# Side-chain replacements in a minibinder against a Chloroflexota nucleotidyltransferase domain-containing protein

The target is a nucleotidyltransferase domain-containing protein from a Chloroflexota bacterium.

Target sequence: MTRLPKLASNERLALNEYLARLRQQFAEKIVHVWLYGSKARGDSGSEADIDLLVVTQADGWEFEKKVNRLAVEIDLAYDVVLSDHLVDIDRFKQMAARHEPLYHSIQREGVDLWTTELQPTT

Starting binder sequence: QYKNEEKLDKLIKARKLYKDSSFNLLQFIEKLEERANGGDSDDDLRRLRELYNQEQYYKRIAKEAREAAKQ

Here is the predicted structure of the unmutated complex.
């Protein structure tokens, strides 16, 4: 599979653009971008949200504001709904250590779009 | 007009509220599923309904803001 499984063309393009912009502007601040939920499982329709957990080494009001604006611009350009939640690396480690249900779901079903370039661009 | 900064600012805010409410609902659902048997209490079911209603409300608001920004 040369692209993300079970994604419509506009959704694949949206994710590629989102990742490209994050790499351009925030490469040193991002640790993971986990795709999870129904899109990762392949059991959703094309109109379902694209659930993302963005694990960061940085946080704060200004960083979050920039990512939120970026995501909205992509939502509008590609007619998708990115549901990107930012958590810092310490919080992500806590989720792992506590075996929080969402962490477990991501380990079982998620795709880390950041550390592995499994899809061709576009 | 999505080039209108006021409409874009409203969409950014509405999207965040929807996103946060959706995440809260998901985490609560997964917490209930982790508890396994013993059945859900009336308080759990009431809280679930509240979170679902809140998520649906912000989903509608975000959808309206998105449509306005596309004009």
């Amino acid at each position: 599979m040369t692209r993300l499984p079970k994604l419509a063309s506009n959704e694949r393009l949206a994710l590629n653009e989102y990742l490209a912009r994050l790499r351009q502007q925030f490469a040193e601040k991002i640790v993971h971008v986990w795709l999870y939920g129904s899109k990762a499982r392949g059991d959703s329709g094309s109109e379902a949200d694209i659930d993302l957990l963005v694990v960061t080494q940085a946080d704060g009001w200004e960083f979050e504001k920039k990512v939120n604006r970026l995501a909205v611009e992509i939502d509008l350009a590609y007619d998708v709904v990115l549901s990107d939640h930012l958590v810092d690396i310490d919080r992500f480690k806590q989720m792992a250590a506590r075996h929080e249900p969402l962490y477990h779901s991501i380990q079982r079903e998620g795709v880390d779009l950041w550390t592995t370039e499994l899809q061709p661009t576009t | 007009q999505y080039k209108n900064e006021e409409k874009l600012d409203k969409l950014i805010k509405a999207r965040k509220l929807y996103k946060d409410s959706s995440f809260n609902l998901l985490q609560f659902i997964e917490k209930l599923e982790e508890r396994a048997n013993g059945g859900d209490s009336d308080d759990d079911l009431r809280r679930l309904r509240e979170l679902y209603n809140q998520e649906q409300y912000y989903k509608r608001i975000a959808k309206e803001a998105r449509e306005a920004a596309k004009q």

All structures and outcomes described here are computational predictions of the binding interface, not measurements.

Round 1. R66L appears detrimental to predicted binding, and the starting design remains the baseline. Arg66, in the binder's second helix, forms a salt bridge with target Asp79 and hydrogen bonds to the backbone of target Asp75 and Val80. Leucine only packs against target Leu76, which probably does not repay the lost polar contacts.

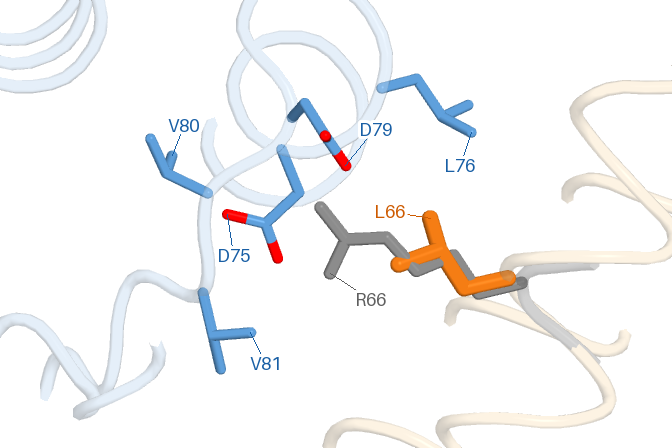
R66L beside target Asp75, Leu76, Asp79 and Val80, with the old side chain gray, the new one orange and target residues blue. Dashes in these pictures mark polar contacts in a single prediction; the text counts only contacts that most of the models share.

Round 2. With K16R/R66H included, the binder is predicted to outbind the baseline, and both replacements are carried forward. In the first helix, binder Lys16 forms a salt bridge with target Glu64, whereas Arg16 merely grazes target Asn68. Binder His66 rests against target Asp75 and Leu76 and hydrogen-bonds to Asp79, combining packing with polar contact. Binder Arg15 also exchanges contacts with target Ala71, Leu82 and Asp84 for packing against Val81. This round alone cannot apportion the gain.

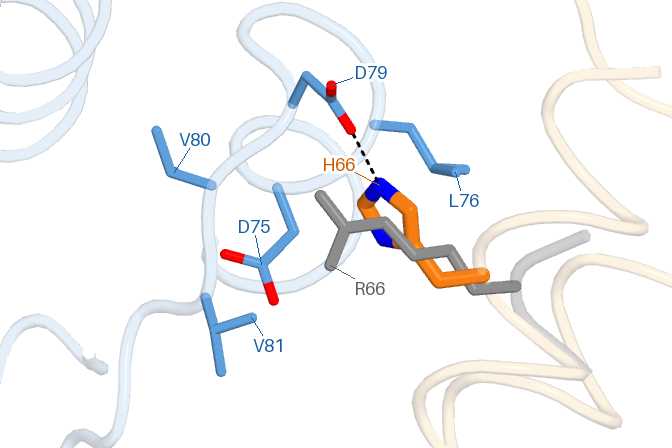
R66H with target Asp75, Leu76, Asp79 and Val80.

Round 3. Per the model, H66K probably impairs recognition of the target, so His66 stays. Lysine forms a salt bridge with target Asp79 and a hydrogen bond to the Val80 backbone, but lacks the ring's packing against target Asp75 and Leu76. In this background, the added charge pair seems not to compensate.

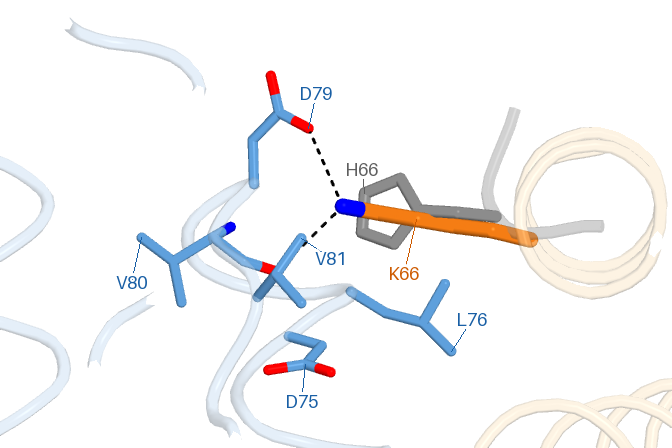
H66K near target Asp75, Leu76, Asp79 and Val80.

Round 4. R16A/Y18H appears inconsequential for predicted binding and is not retained. Binder Ala16 loses a marginal contact with target Asn68. Binder Tyr18, also in the first helix, packs against and hydrogen-bonds to target Asp49, which histidine only brushes. Neither original contact seems essential.

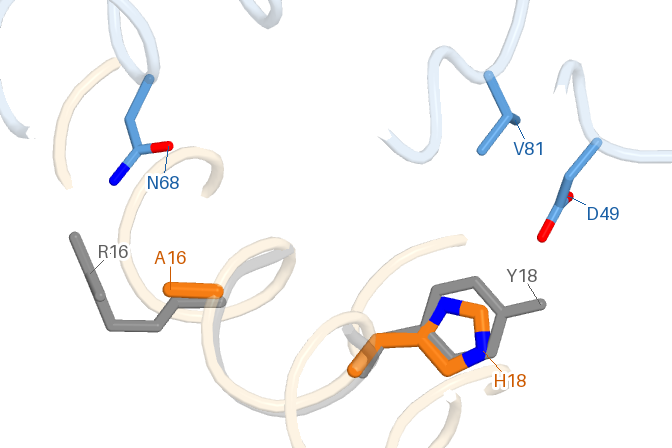
R16A/Y18H with target Asp49, Asn68 and Val81.

Round 5. As long as L8S is included, the binder is expected to underperform the baseline by a wide margin, and the replacement is dropped. Binder Leu8, early in the first helix, only skims target Arg69, Val72 and Leu76, yet the serine variant cannot be placed reliably on the target. Such light contacts do not explain the loss. Leucine may instead support the binder's helix or hydrophobic packing, roles to which serine is poorly suited.

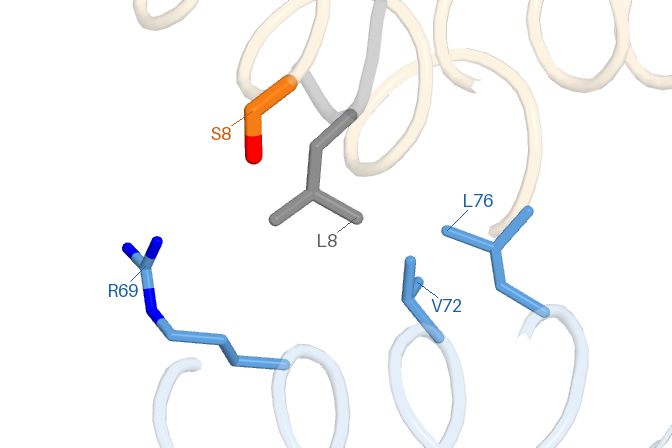
L8S near target Arg69, Val72 and Leu76.

Round 6. Per the model, the reversion H66R probably weakens recognition, and the baseline stands. Arginine recovers its salt bridge with target Asp79 and its backbone hydrogen bonds, but does not pack against target Leu76. Because binder Arg16 is present in both designs, this comparison isolates an advantage for histidine at position 66, plausibly the fit of its compact, polar ring.

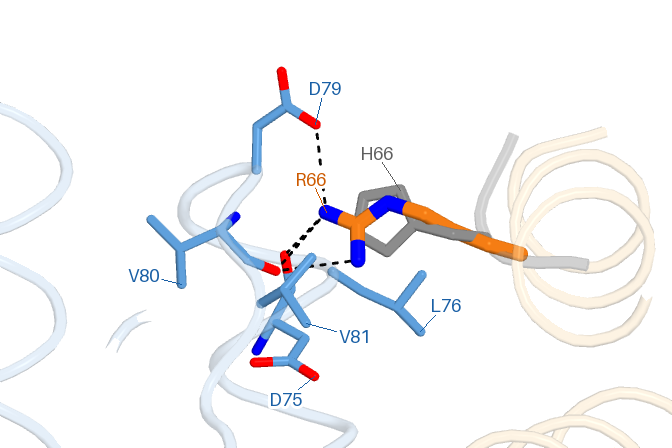
H66R with target Asp75, Leu76, Asp79 and Val80.

Round 7. K19E/A69M appears strongly detrimental to predicted binding and is discarded. Binder Lys19, in the first helix, forms a salt bridge with target Asp84, whereas glutamate puts a negative charge beside that carboxylate. In the second helix, binder Met69 contacts target Leu76 as alanine does. Repulsion is the likelier cause, although the replacements are not separated.

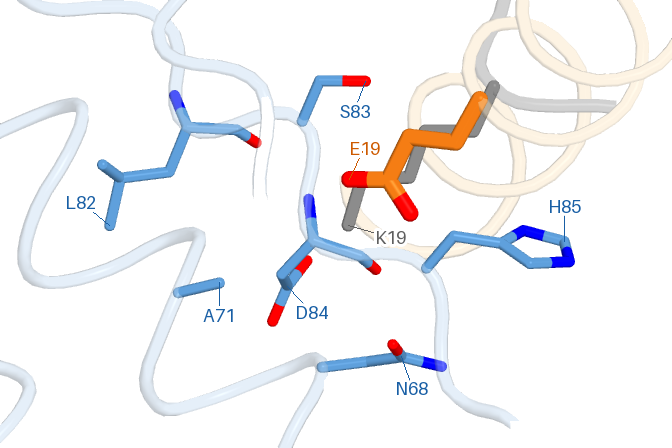
K19E near target Asn68, Ser83, Asp84 and His85.

Round 8. With F23Y included, the binder is predicted to track the baseline closely, and Phe23 is kept. This first-helix phenylalanine lies against target His85 and Leu102, while tyrosine keeps only the His85 contact. An aromatic ring against His85 may be sufficient here.

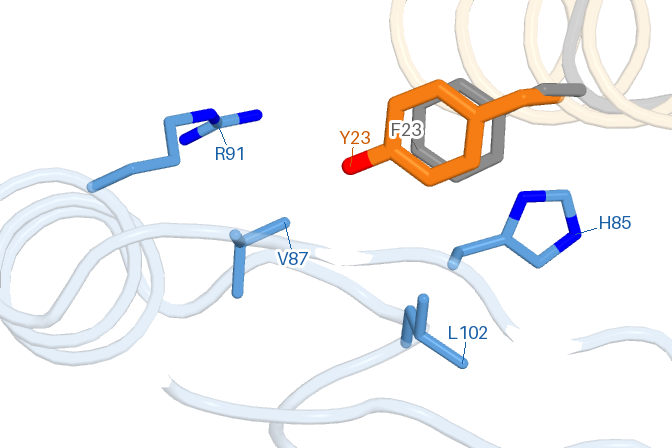
F23Y with target His85, Val87, Arg91 and Leu102.

Round 9. Per the model, S22H probably enhances recognition of the target, and it joins the baseline. Binder Ser22, in the first helix, makes no persistent contact with the target. The longer histidine reaches target Asp49 and Asp51 and hydrogen-bonds to both. The gain plausibly comes from supplying these carboxylates with ring nitrogens as donors.

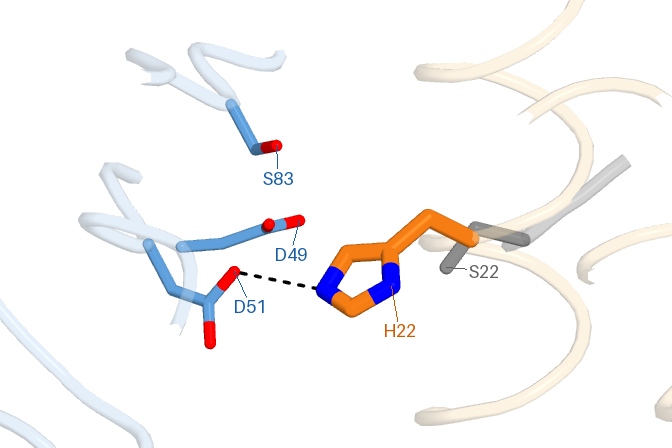
S22H near target Asp49, Asp51 and Ser83.

Round 10. I12V appears neutral for predicted binding and is not adopted. Binder Ile12, in the first helix, packs against target Arg69 and Val72. The shorter valine keeps only the Val72 contact, but binder Leu8 now meets target Arg69, which may offset the missing carbon.

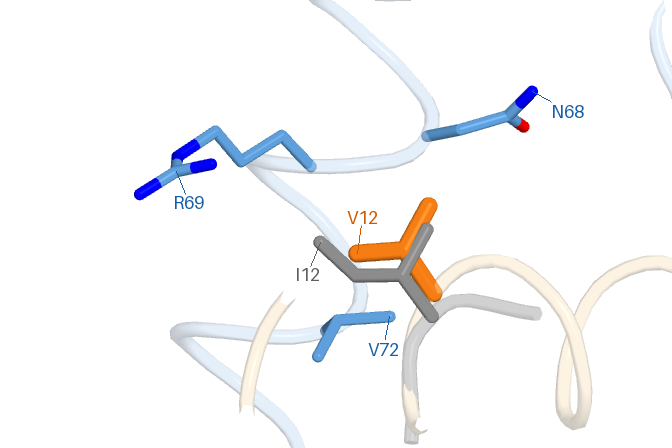
I12V with target Asn68, Arg69 and Val72.

Round 11. A binder carrying L11F/K19I is expected to underperform the baseline, so neither replacement is kept. Binder Phe11 preserves leucine's first-helix packing against target Val72 and Leu76. Binder Ile19 lies against target Ser83 and His85 but cannot reproduce lysine's hydrogen bond to Asn68 or salt bridge with Asp84. Binder His66 also loses its contacts with target Asp75 and Asp79. These losses may outweigh the gains elsewhere, including a salt bridge from binder Arg15 to target Asp84, but neither replacement can be blamed alone.

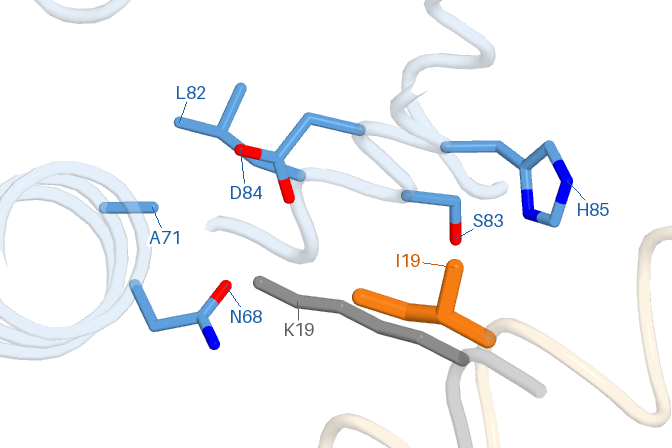
K19I near target Asn68, Ser83, Asp84 and His85.

Round 12. Per the model, R15K/R46A probably leaves recognition of the target intact, and the baseline is unchanged. In the first helix, binder Lys15 retains arginine's salt bridge with target Asp75 and packing against Val72, while trading the target Val81 contact for a hydrogen bond to the Leu82 backbone. Binder position 46, in the second helix, has no lasting target contact with either side chain.

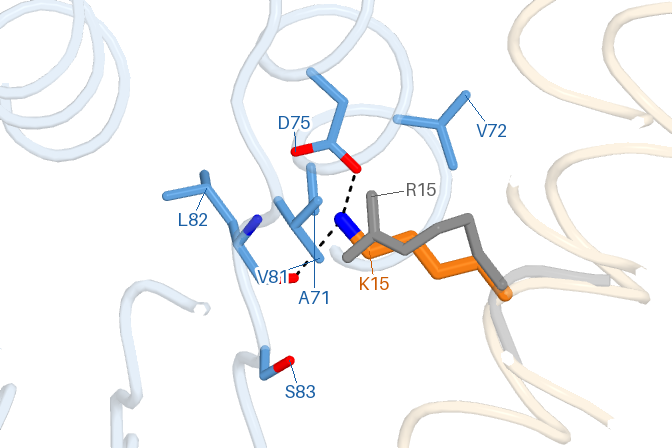
R15K with target Val72, Asp75, Val81 and Leu82.

Round 13. R15K alone appears inconsequential for predicted binding, and Arg15 stays. Lysine again pairs with target Asp75, lies against Val72 and bonds to the Leu82 backbone. Either long, positively charged side chain seems to serve, and the similar result with R46A suggests that it masks no large effect.

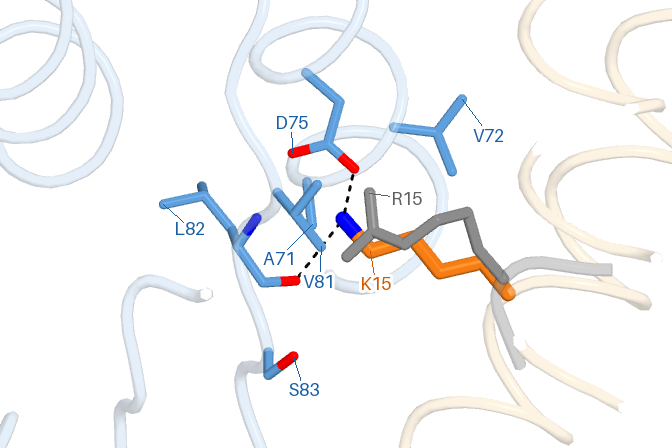
R15K near target Ala71, Val72, Asp75 and Leu82.

Round 14. With Y18H included on its own, the binder is predicted to match the baseline closely, and tyrosine is retained. Histidine loses the hydrogen bond to target Asp49 and makes only glancing contact with Asp49, Val81 and Ser83. Binder His22 gains packing against target Asp49, but round 4 tolerates the replacement without His22, so the tyrosine contact probably contributes little.

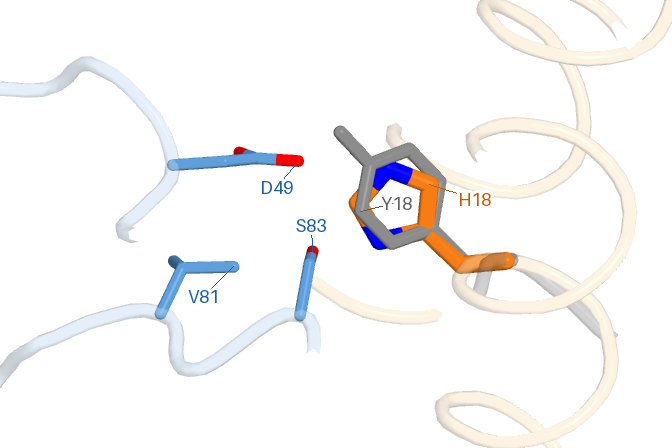
Y18H with target Asp49, Val81 and Ser83.

Round 15. Per the model, K7R probably leaves recognition unaffected, and it is not carried forward. Neither side chain at this first-helix position engages the target consistently, and the binder keeps its positive charge there.

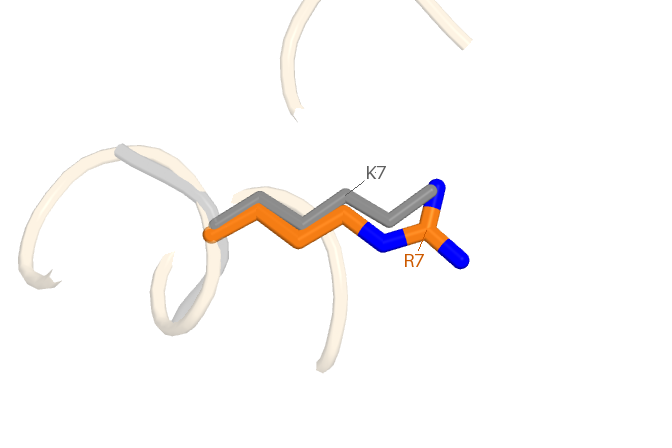
K7R, with no target residue close enough to be drawn.

Round 16. R15K/H66K appears to make little difference to predicted binding, and the baseline stands. Binder Lys15 keeps the salt bridge with target Asp75. Binder Lys66 pairs with target Asp79, bonds to the Val80 backbone and, unlike in round 3, packs against Asp75. That packing may explain why lysine is tolerated here, but the binder now carries both Lys15 and His22, so the source of the difference is uncertain.

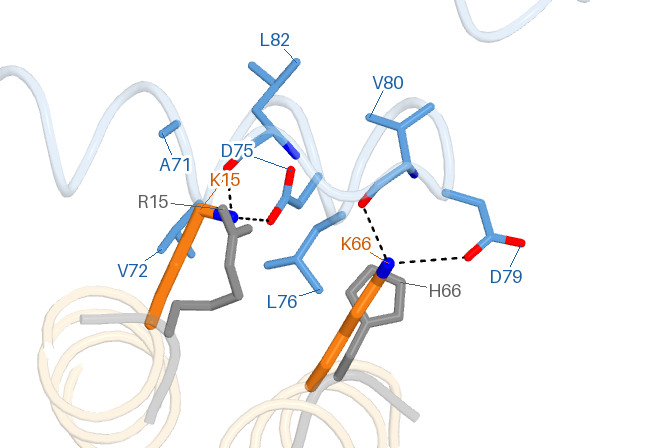
R15K/H66K with target Val72, Asp75, Asp79, Val80 and Leu82.

Round 17. As long as F23G/E34A is included, the binder is expected to fall far below the baseline, and the pair is discarded. In the baseline, binder Phe23 packs against target Leu53, His85 and Leu102, whereas glycine scarcely reaches His85. Binder Ala34, late in the first helix, loses glutamate's contact with target Pro101, and binder His22, Leu26 and Glu30 also shed contacts. Loss of the ring and glycine's poor helix propensity are plausible causes, though E34A may contribute.

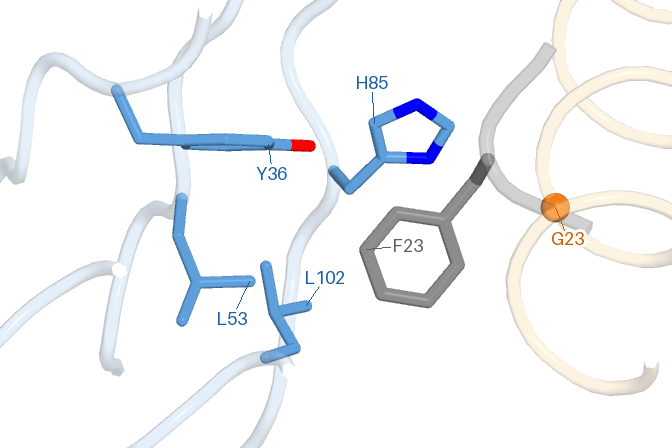
F23G near target Tyr36, Leu53, His85 and Leu102.

Round 18. Per the model, I12N/E30D probably impairs recognition severely, and it is not retained. Binder Asn12 gains a hydrogen bond to target Asn68 but leaves Arg69 and sets a polar amide against hydrophobic Val72. Farther along the first helix, binder Glu30 packs against target Pro101, Leu102 and Ser105 and hydrogen-bonds to Ser105, while the shorter aspartate keeps only the Pro101 contact. Either replacement could account for the loss.

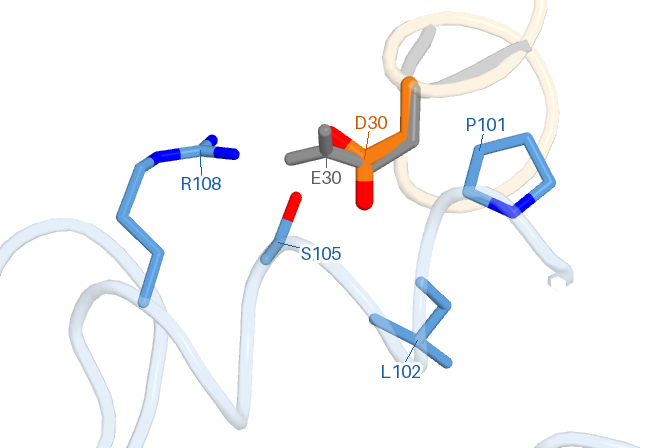
E30D with target Pro101, Leu102, Ser105 and Arg108.

Round 19. L8Y/E30D appears strongly detrimental to predicted binding and is also dropped. Binder Tyr8 packs against target Leu76, which leucine only skims. Binder Asp30 keeps the hydrogen bond to target Ser105 this time but again loses packing against Leu102 and Ser105, and binder Leu26 parts from target Tyr36 as it does in round 18. The shared replacement casts suspicion on E30D, although it is never tested alone and position 8 is itself sensitive.

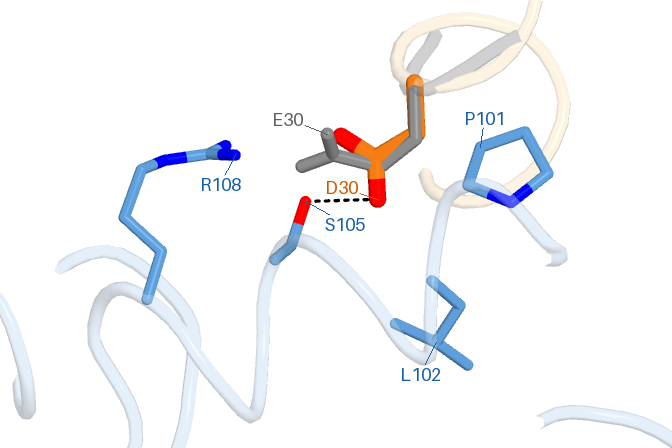
E30D near target Pro101, Leu102, Ser105 and Arg108.

The best design is the baseline established in round 9, which carries K16R/S22H/R66H. It is predicted to bind far better than the starting design, and its interface is modelled with confidence.

Final binder sequence: QYKNEEKLDKLIKARRLYKDSHFNLLQFIEKLEERANGGDSDDDLRRLRELYNQEQYYKRIAKEAHEAAKQ

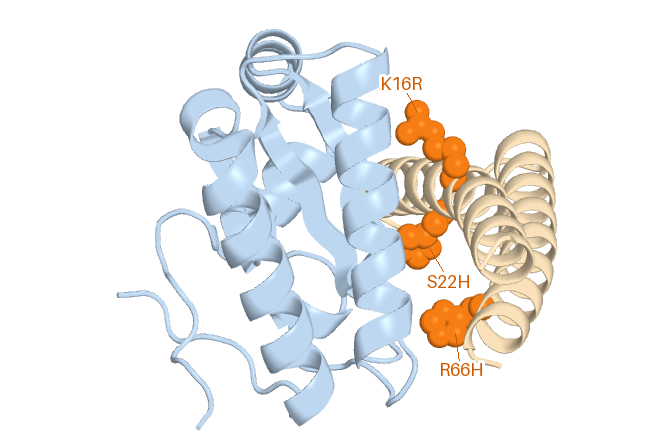
The final complex, with the target pale blue, the binder pale orange and the side chains changed by K16R/S22H/R66H as orange spheres.

The predictions favor a binder that meets the target's aspartates with hydrogen-bond donors or positive charges while covering the neighbouring hydrophobic surface. The clearest preferences are histidine at binder position 22, facing target Asp49 and Asp51, and at position 66, against target Asp75, Leu76 and Asp79. At position 66, arginine does less well, leucine trails arginine, and lysine keeps pace in only one background. Binder position 15 accepts arginine or lysine opposite target Asp75, and position 12 accepts isoleucine or valine against target Val72. Binder Leu8 is best kept despite its light contacts, whereas positions 7, 16, 18 and 46 tolerate the replacements tried.

With less certainty, because the losses come from paired replacements, the predictions favor binder Lys19 opposite target Asp84, an aromatic ring at position 23 against target His85, and the full reach of binder Glu30 toward target Leu102 and Ser105. They disfavor serine at binder position 8 and, with the same caveat about pairs, tyrosine at 8, asparagine at 12, an acidic or aliphatic residue at 19, glycine at 23 and aspartate at 30.